# Shaping a minibinder against the exosome subunit Rrp41

A single tryptophan, carried on a helix, marks one side of the binding site on the exosome complex exonuclease Rrp41 from a Euryarchaeota archaeon. Nearby, exposed β-strand segments offer backbone hydrogen bonds, and a second helix presents several charged side chains.

Target sequence: MGYGDYQCMDENGIREDGRKADEMRPVEIECGVVPVADGSAYIKWGKNEAIAAVYGPMEAHPRKIQRQDRAILDVRYNMAPFSTSDRIRPGFNRRSREISKVTRDALESVVDLELYPRSKIRVEIEIICAEAGTRCCGITAASVALADAGIPMSDMVVSVAAGKCNGIVLMDLNKPEDNYGEADLPMGILPMTDELVFLQMDGDLSMEEFQLAWDYNVKAAHEVHAIMVEALQKRYGGES

Starting 73-residue minibinder: MIFLIKTKDLIIEIDVDKKTIKAEGGVILYKDSSGIFIMEDENGNELTTLRAKVTKENFAEVLVEMVEKLLSQ

Predicted complex (target, then binder):
């Protein structure tokens, strides 16, 4: 299929992967998957797979980076070299550093860091199988892993990405829709208040299309949040 | 009226009359721990900041204000 030939939706309003415009890919979450971590989460989101692991609180080193009044949150987002067939080079990735920074700031808005002065909480996010929405997958897994670690939080951060392909606003873009579409709108949302903590936009949206994509993201964030809560509740049943 | 900002890595166009937003190279807005929104390009370079609550209704206005602040620097 050539670049200009891609059609994201058939005559019946069904996307190539069988979804309607306002439907999520399947999401599965499991907590406690890294035994050596203080908390962890595995997430499968469509074809994406990611693991987040949390270590700490622990003493922050070197001491000159310590904050006397709070913990520091050390977030590393990485895409494993085998996570995609594309030409992603391990070890140098400005995008991964930016995602790590945005993720850290988003999580800092909900983590009670003041409870742990002079400490560090380390969050490792590894994308092991990549499709579209790897940052949404990773950030969402990190929220679950922090909760699994027993780190006090006022809310969770859920990340979702609606967009536009062939002039149609779509919830939760898959890879072809992201590659061939006219816009994407990844958002980080706090589900208890619907408050925005980050937004990335690339492409071309009318204000009507932007508002619909936003509404789709809010709806999707609530659906994912329910799955996150269910996964944490399931762990209380003694599974390890 | 069209508000246009162009950097090496980012083009933002807000067409007030057509009610459209276009961002080539991507635009990133995120809120820091003090409640300030930071606008960055895709490479992580801070372009400008604004203290505002960002909603679907005011997003275009927030972008215009941030662009105007950036152009005045």
């Amino acid at each position: 299929m050539g670049y200009g030939d891609y059609q994201c939706m058939d005559e019946n309003g069904i996307r190539e992967d069988g979804r309607k415009a306002d439907e999520m890919r399947p999401v599965e979450i499991e907590c406690g998957v890294v035994p050596v971590a203080d908390g962890s989460a595995y997430i499968k989101w469509g074809k994406n797979e990611a693991i987040a692991a949390v270590y700490g609180p622990m003493e922050a080193h070197p001491r000159k980076i310590q904050r006397q009044d709070r913990a520091i949150l050390d977030v590393r987002y990485n895409m494993a070299p085998f996570s995609t067939s594309d030409r992603i080079r391990p070890g140098f990735n400005r995008r991964s550093r930016e995602i790590s920074k945005v993720t850290r700031d988003a999580l800092e808005s909900v983590v009670d860091l003041e409870l742990y002065p002079r400490s560090k909480i380390r969050v490792e996010i590894e994308i092991i199988c990549a499709e579209a929405g790897t940052r949404c997958c990773g950030i969402t897994a990190a929220s679950v892993a922090l909760a699994d670690a027993g780190i006090p939080m006022s809310d969770m951060v859920v990340s979702v990405a609606a967009g536009k392909c062939n002039g149609i606003v779509l919830m939760d873009l898959n890879k072809p829709e992201d590659n061939y579409g006219e816009a994407d709108l990844p958002m980080g949302i706090l589900p208890m208040t619907d408050e925005l903590v980050f937004l990335q936009m690339d492409g071309d949206l009318s204000m009507e299309e932007f508002q619909l994509a936003w509404d789709y993201n809010v709806k999707a964030a609530h659906e994912v949040h329910a799955i996150m809560v269910e996964a944490l509740q399931k762990r209380y049943g003694g599974e390890s | 009226m069209i508000f246009l900002i162009k950097t090496k890595d980012l083009i933002i166009e807000i067409d007030v009359d057509k009610k459209t937003i276009k961002a080539e190279g991507g635009v990133i807005l995120y809120k820091d721990s003090s409640g300030i929104f930071i606008m960055e390009d895709e490479n992580g370079n801070e372009l400008t900041t604004l203290r505002a609550k960002v909603t679907k209704e005011n997003f275009a206005e927030v972008l215009v204000e941030m662009v105007e602040k950036l152009l005045s620097q």

All structures and outcomes here come from computed predictions, not measurements.

In the starting model, binder strands 3 and 4 paired with the target backbone between V197 and M207, while binder helix 1 lay against the target helix bearing W214. Residues numbered 73 or below belong to the binder, and all higher numbers to the target. Each step mutated the best design so far.

## Step 1: K56→M

K56, in binder helix 1, rested against target Q211, W214 and D215 and formed a salt bridge with D215. The predicted effect of K56→M on binding was unfavorable. The variant could not be placed reliably on the target, although losing the lysine's charge was a plausible cause.

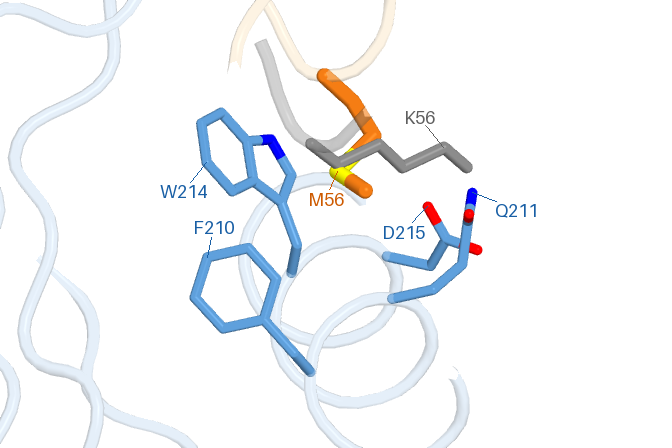
K56→M beside target F210, Q211, W214 and D215, with the old side chain gray, the new one orange and target residues blue. The close-ups each come from a single predicted structure, whose polar contacts are dashed; the text follows the consensus of the predictions, so the two can differ.

## Step 2: F37→M

F37, in binder strand 5, lay against target L196. F37→M was computed to be unfavorable for binding. No dependable model of the complex emerged; a flexible methionine may have covered the leucine less well than a rigid ring.

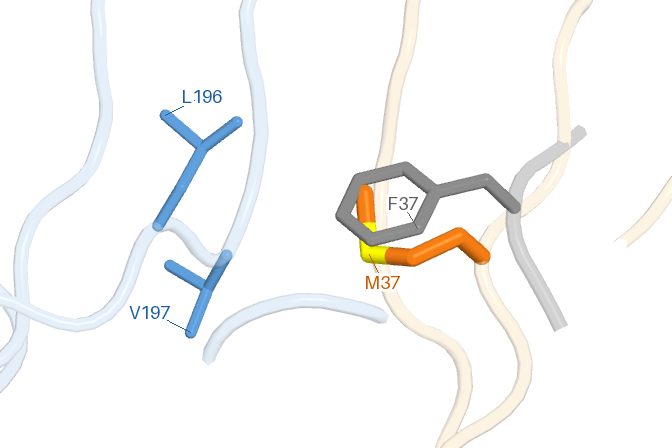
F37→M with target L196 and V197.

## Step 3: I28→T

I28, in binder strand 4, touched target E98 and Q200. In the I28→T variant, the predicted interaction was greatly weakened, and its geometry was uncertain. Threonine keeps isoleucine's β-branching, so the loss of hydrophobic surface was the likelier explanation.

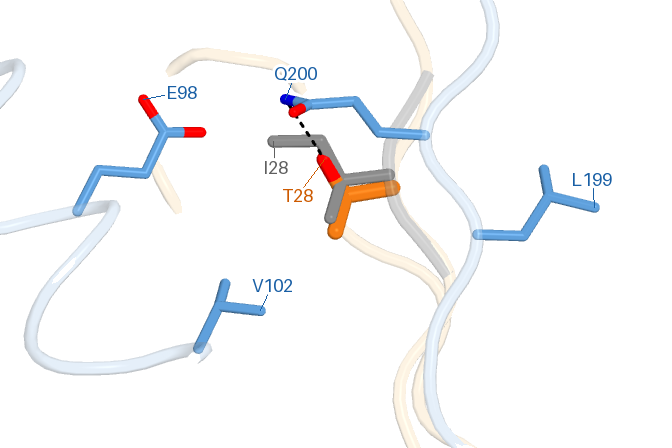
I28→T among target E98, V102, L199 and Q200.

## Step 4: V27→A

V27, also in strand 4, met target M201 through both backbone hydrogen bonding and packing. The modelled effect of V27→A on binding was unfavorable. The new contacts could not be trusted, but alanine's smaller size and weaker strand preference may have loosened the pairing.

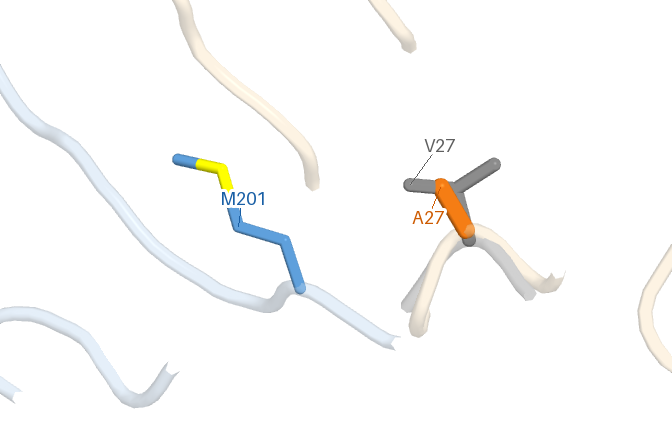
V27→A opposite target M201.

## Step 5: A23→V

A23, in binder strand 3, made only a backbone hydrogen bond to target G203. A23→V was predicted to be strongly favorable for binding, and this variant replaced the starting design as the best so far.

Valine kept the hydrogen bond and added packing against target M201 and D202. Binder I28 also reached target V102, while V27 gave up its packing on M201. The branched side chain probably filled spare room while supporting the strand conformation.

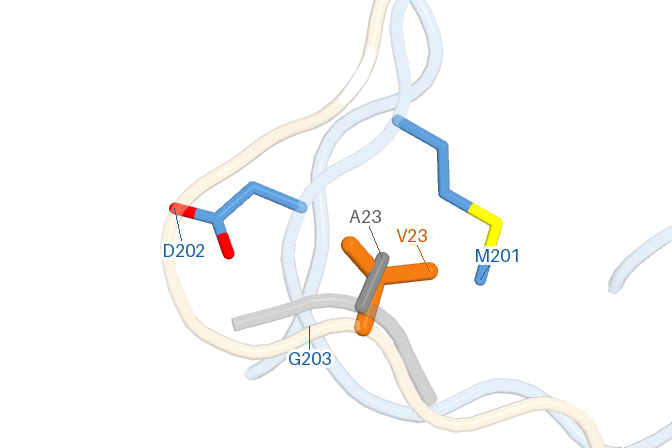
A23→V beside target M201, D202 and G203.

## Step 6: F37→W + K56→P + F59→L

Binder F37 touched target L196, K56 held its salt bridge to D215, and F59 in helix 1 lay against target L199 and F210. In the triple variant, the modelled interaction was weakened.

W37 spread across L196, V197 and F198, and L59 added W214 to the phenylalanine's partners, but P56 retained only W214. Losing the salt bridge may have outweighed these gains, although the three effects could not be separated.

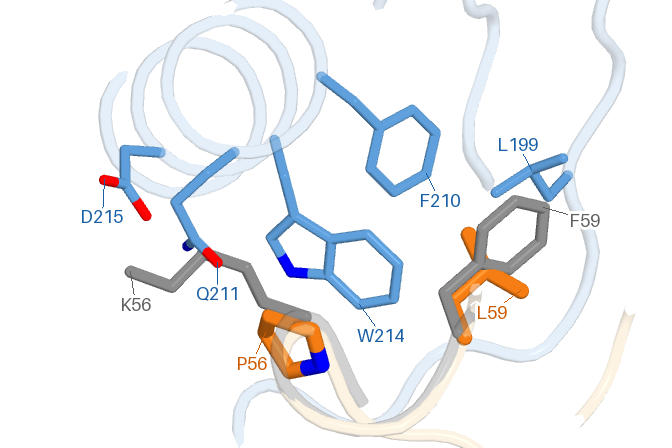
K56→P + F59→L with target L199, F210, Q211, W214 and D215.

## Step 7: K56→M

With V23 now present, binder K56 still contacted target Q211, W214 and D215. The predicted effect of K56→M in this background was strongly unfavorable.

Methionine lay against F210, Q211 and W214 but lost D215, and among other shifts binder A60 left target M207. Together with step 1, this suggested that hydrophobic contact could not replace the charge pair.

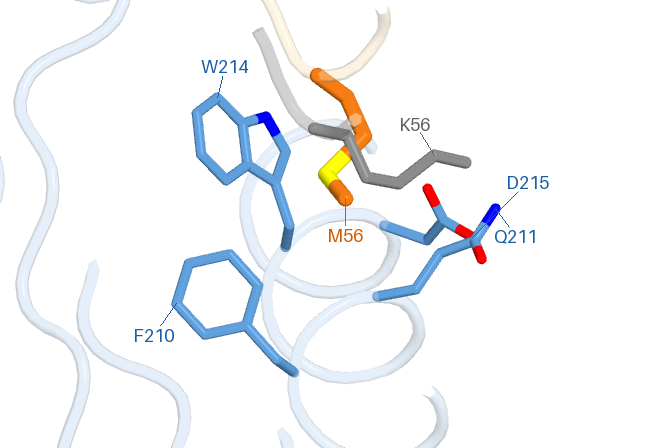
K56→M against target F210, Q211, W214 and D215.

## Step 8: K22→R + G25→D + F59→W

Binder K22 in strand 3 touched target D204, the backbone of loop residue G25 hydrogen-bonded to D202, and F59 contacted L199 and F210. The combination was computed to be highly unfavorable for binding.

R22 gained a salt bridge to D204, and W59 met M207, F210, Q211 and W214, hydrogen-bonding to Q211 but leaving L199. D25 lost the bond to D202, and binder K31 lost its salt bridge to target E195. An acid near D202 or excess bulk at position 59 could have been responsible.

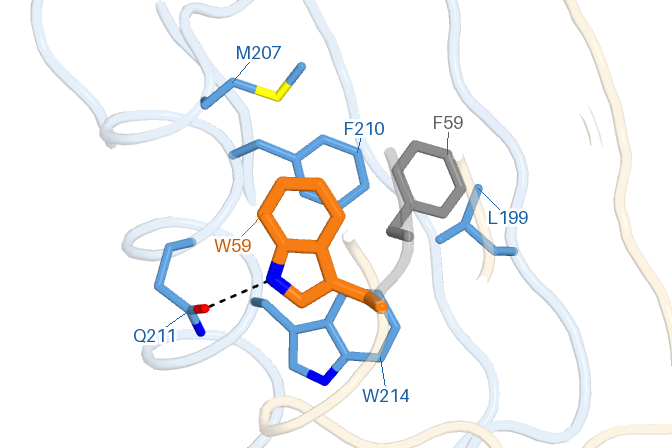
F59→W among target L199, M207, F210, Q211 and W214.

## Step 9: V27→S

Binder V27 now contributed just its backbone hydrogen bonding to target M201. In the V27→S variant, the predicted interaction was much weaker, with no reliable docked arrangement. Serine can make the same backbone bonds, so this result, like that for alanine, suggested that a larger hydrophobic side chain helped hold the strand in place.

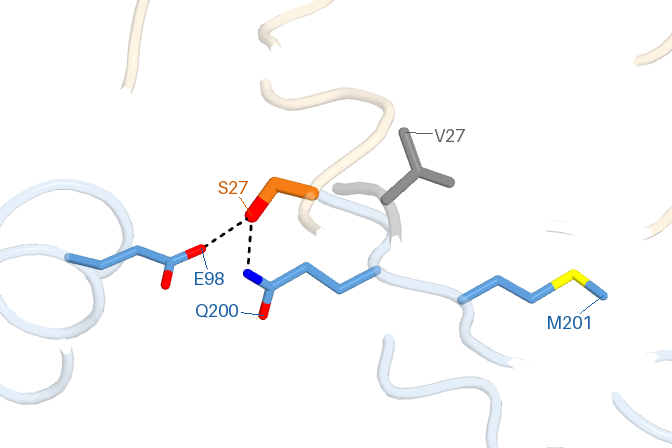
V27→S near target E98, Q200 and M201.

## Step 10: K22→T + I28→F + Y30→V

Binder K22 touched target D204, I28 touched V102 and Q200, and Y30 in strand 4 lay against V102, D105 and F198. The expected effect of the three mutations on binding was unfavorable.

T22 gained a hydrogen bond to D204, F28 exchanged V102 for E98, and V30 no longer reached F198. A poorer fit along strand 4 was plausible, but no mutation was tested alone.

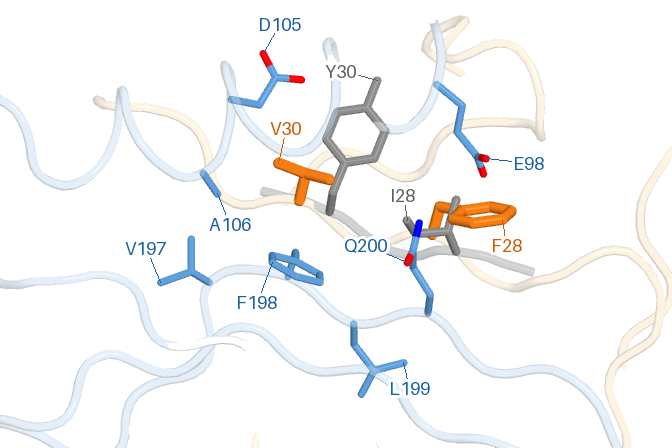
I28→F + Y30→V with nearby target residues, including E98, D105, F198 and Q200.

## Step 11: L29→F + K56→L + F59→L

Binder L29 in strand 4 paired with the backbone of target L199, while K56 and F59 engaged the helix bearing F210 and D215. This set was predicted to be strongly unfavorable for binding. The model was too uncertain to assign contacts. Removing K56's charge again offered one explanation, without excluding the other two mutations.

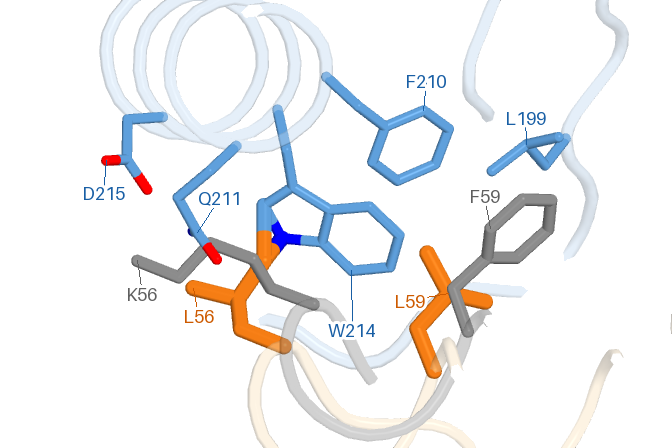
K56→L + F59→L beside target L199, F210, Q211, W214 and D215.

## Step 12: G26→E

G26, in the loop between binder strands 3 and 4, only grazed target M201 and D202. In the G26→E variant, the computed interaction was greatly weakened.

Glutamate packed against target Q200 and hydrogen-bonded to it, while binder I28 lost target V102. The turn may have needed glycine's backbone freedom, or a negative charge may have been unwelcome near D202.

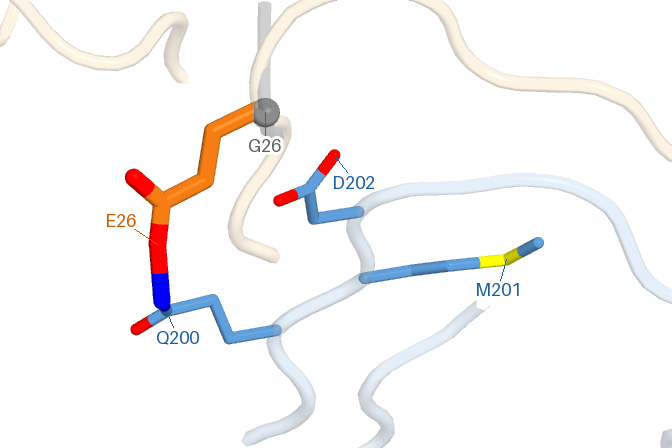
G26→E with target Q200, M201 and D202.

## Step 13: I28→R

Binder I28 sat against target V102 and Q200. The predicted effect of I28→R on binding was highly unfavorable.

Arginine formed a salt bridge with target E98 but abandoned both packing partners, and binder Y30 also lost V102. As with threonine, the position seemed to need hydrophobic packing, for which a new charge pair did not compensate.

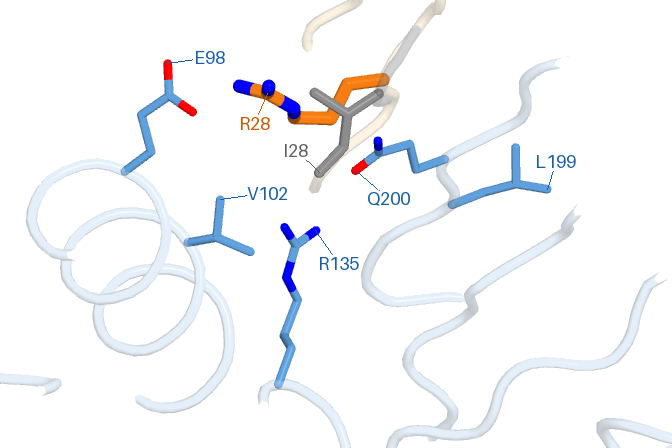
I28→R among target E98, V102, R135, L199 and Q200.

## Step 14: K22→M

Binder K22 lay against target D204 without forming a salt bridge. K22→M was computed to be roughly neutral for binding and was not kept. Methionine made the same contact, suggesting that the charge mattered little here.

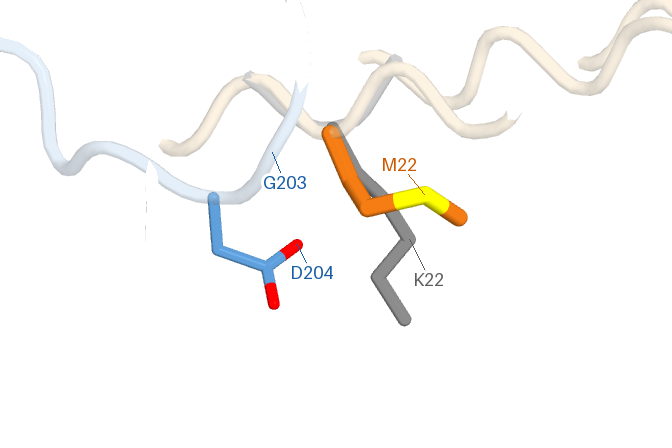
K22→M beside target G203 and D204.

## Step 15: V54→I

V54, in the loop before binder helix 1, touched target L196. In the V54→I variant, the predicted interaction was strengthened, and the mutation joined A23→V in the best design so far. Isoleucine had the same partner, so the contacts did not explain the gain, though its extra carbon may have made the fit snugger.

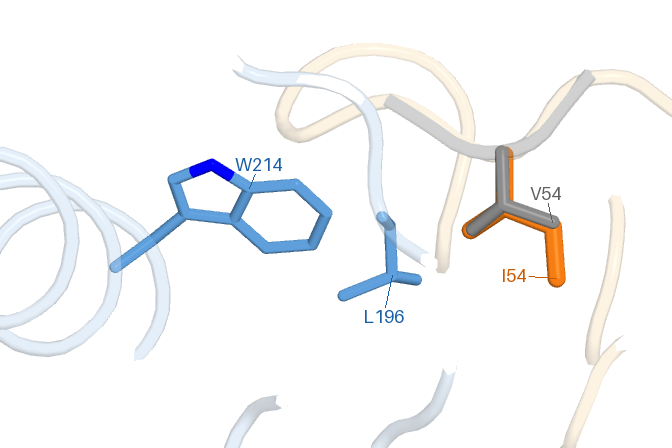
V54→I with target L196 and W214.

## Step 16: T55→Y

The neighboring binder loop residue, T55, made only marginal contact with target W214. The modelled effect of T55→Y on binding was unfavorable.

Tyrosine reached target D194 and E195, and contacts appeared elsewhere with target K101 and E108, but binder A60 lost target M207. The bulky ring may have shifted how helix 1 sat.

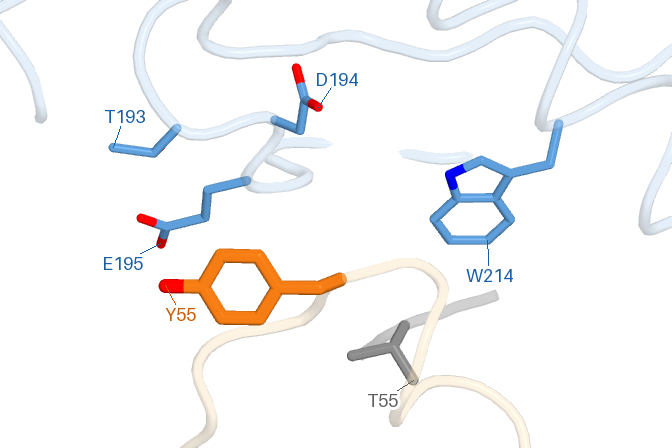
T55→Y near target T193, D194, E195 and W214.

## Step 17: N43→E

N43, in a binder loop, scarcely reached target R94. N43→E was predicted to be about neutral for binding and was not carried forward. Glutamate did form a salt bridge with R94, but at the edge of the interface, competition from water may have cancelled the benefit.

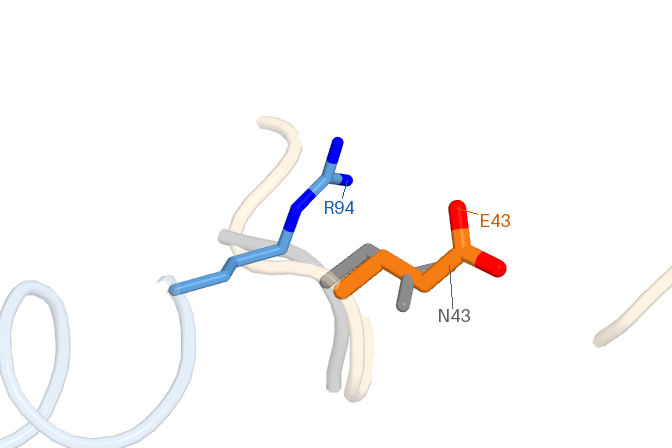
N43→E opposite target R94.

## Step 18: V27→M + Y30→R + K31→L

Along binder strand 4, V27 paired with target M201, and Y30 touched V102, D105 and F198. K31 paired with and packed against target V197 while forming a salt bridge to E195. In this variant, the predicted interaction was strengthened, and all three mutations were kept.

M27 and L31 preserved the backbone pairing. R30 packed against K101 and V102 and formed a salt bridge with D105, despite the like charge of K101. Binder K53 took over the bridge to E195, G26 regained a backbone hydrogen bond to target D202, and I28 traded V102 for E98. Better charge pairing along an intact strand may explain the gain, but the credit belonged to the set.

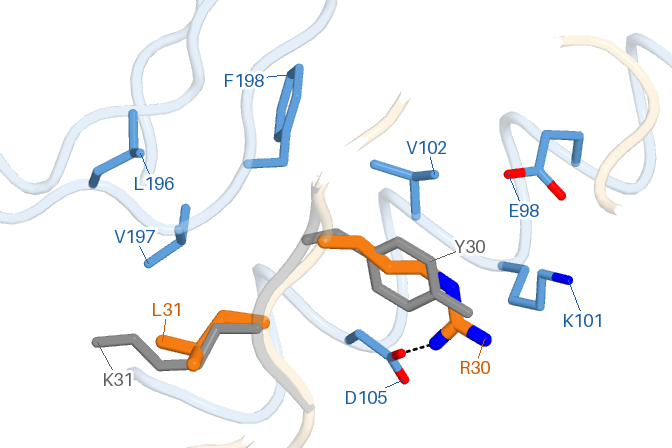
Y30→R + K31→L with surrounding target residues, including K101, V102, D105, V197 and F198.

## The final design and what the target favors

The best design overall carried A23→V + V27→M + Y30→R + K31→L + V54→I. It was predicted to bind far better than the starting design, with a confidently modelled interface.

Final sequence: MIFLIKTKDLIIEIDVDKKTIKVEGGMILRLDSSGIFIMEDENGNELTTLRAKITKENFAEVLVEMVEKLLSQ

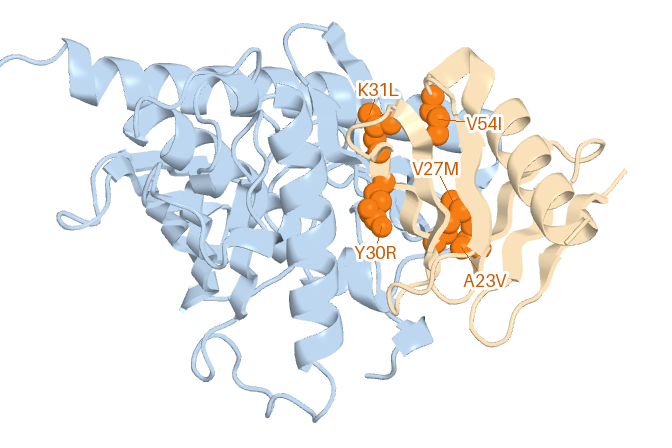
The final complex, with the target pale blue, the binder pale orange and side chains that differ from the start shown as orange spheres.

The predictions favor a binder built on backbone pairing, with positions 19, 21 and 23 bonded to target M207, L205 and G203, and positions 27, 29 and 31 to M201, L199 and V197. Around this frame they favor hydrophobic side chains: valine at 23 against M201, valine or methionine at 27, isoleucine at 28, and phenylalanine at 37 with isoleucine at 54 over L196. Phenylalanine at 59 covers target L199 and F210, although its replacements were tested only in combinations.

Charge is favored at particular places, most clearly lysine at 56 opposite target D215. Arginine at 30 opposite D105 is supported in the company of M27 and L31, whereas removing the charge at 22 or adding one at 43 made little predicted difference.

The models argue against small residues at 27, polar ones at 28, an uncharged residue at 56, tyrosine at 55, and acidic replacements in the glycine turn, especially at 26. Added contacts alone are not expected to improve binding when they displace packing or charge pairs already in place.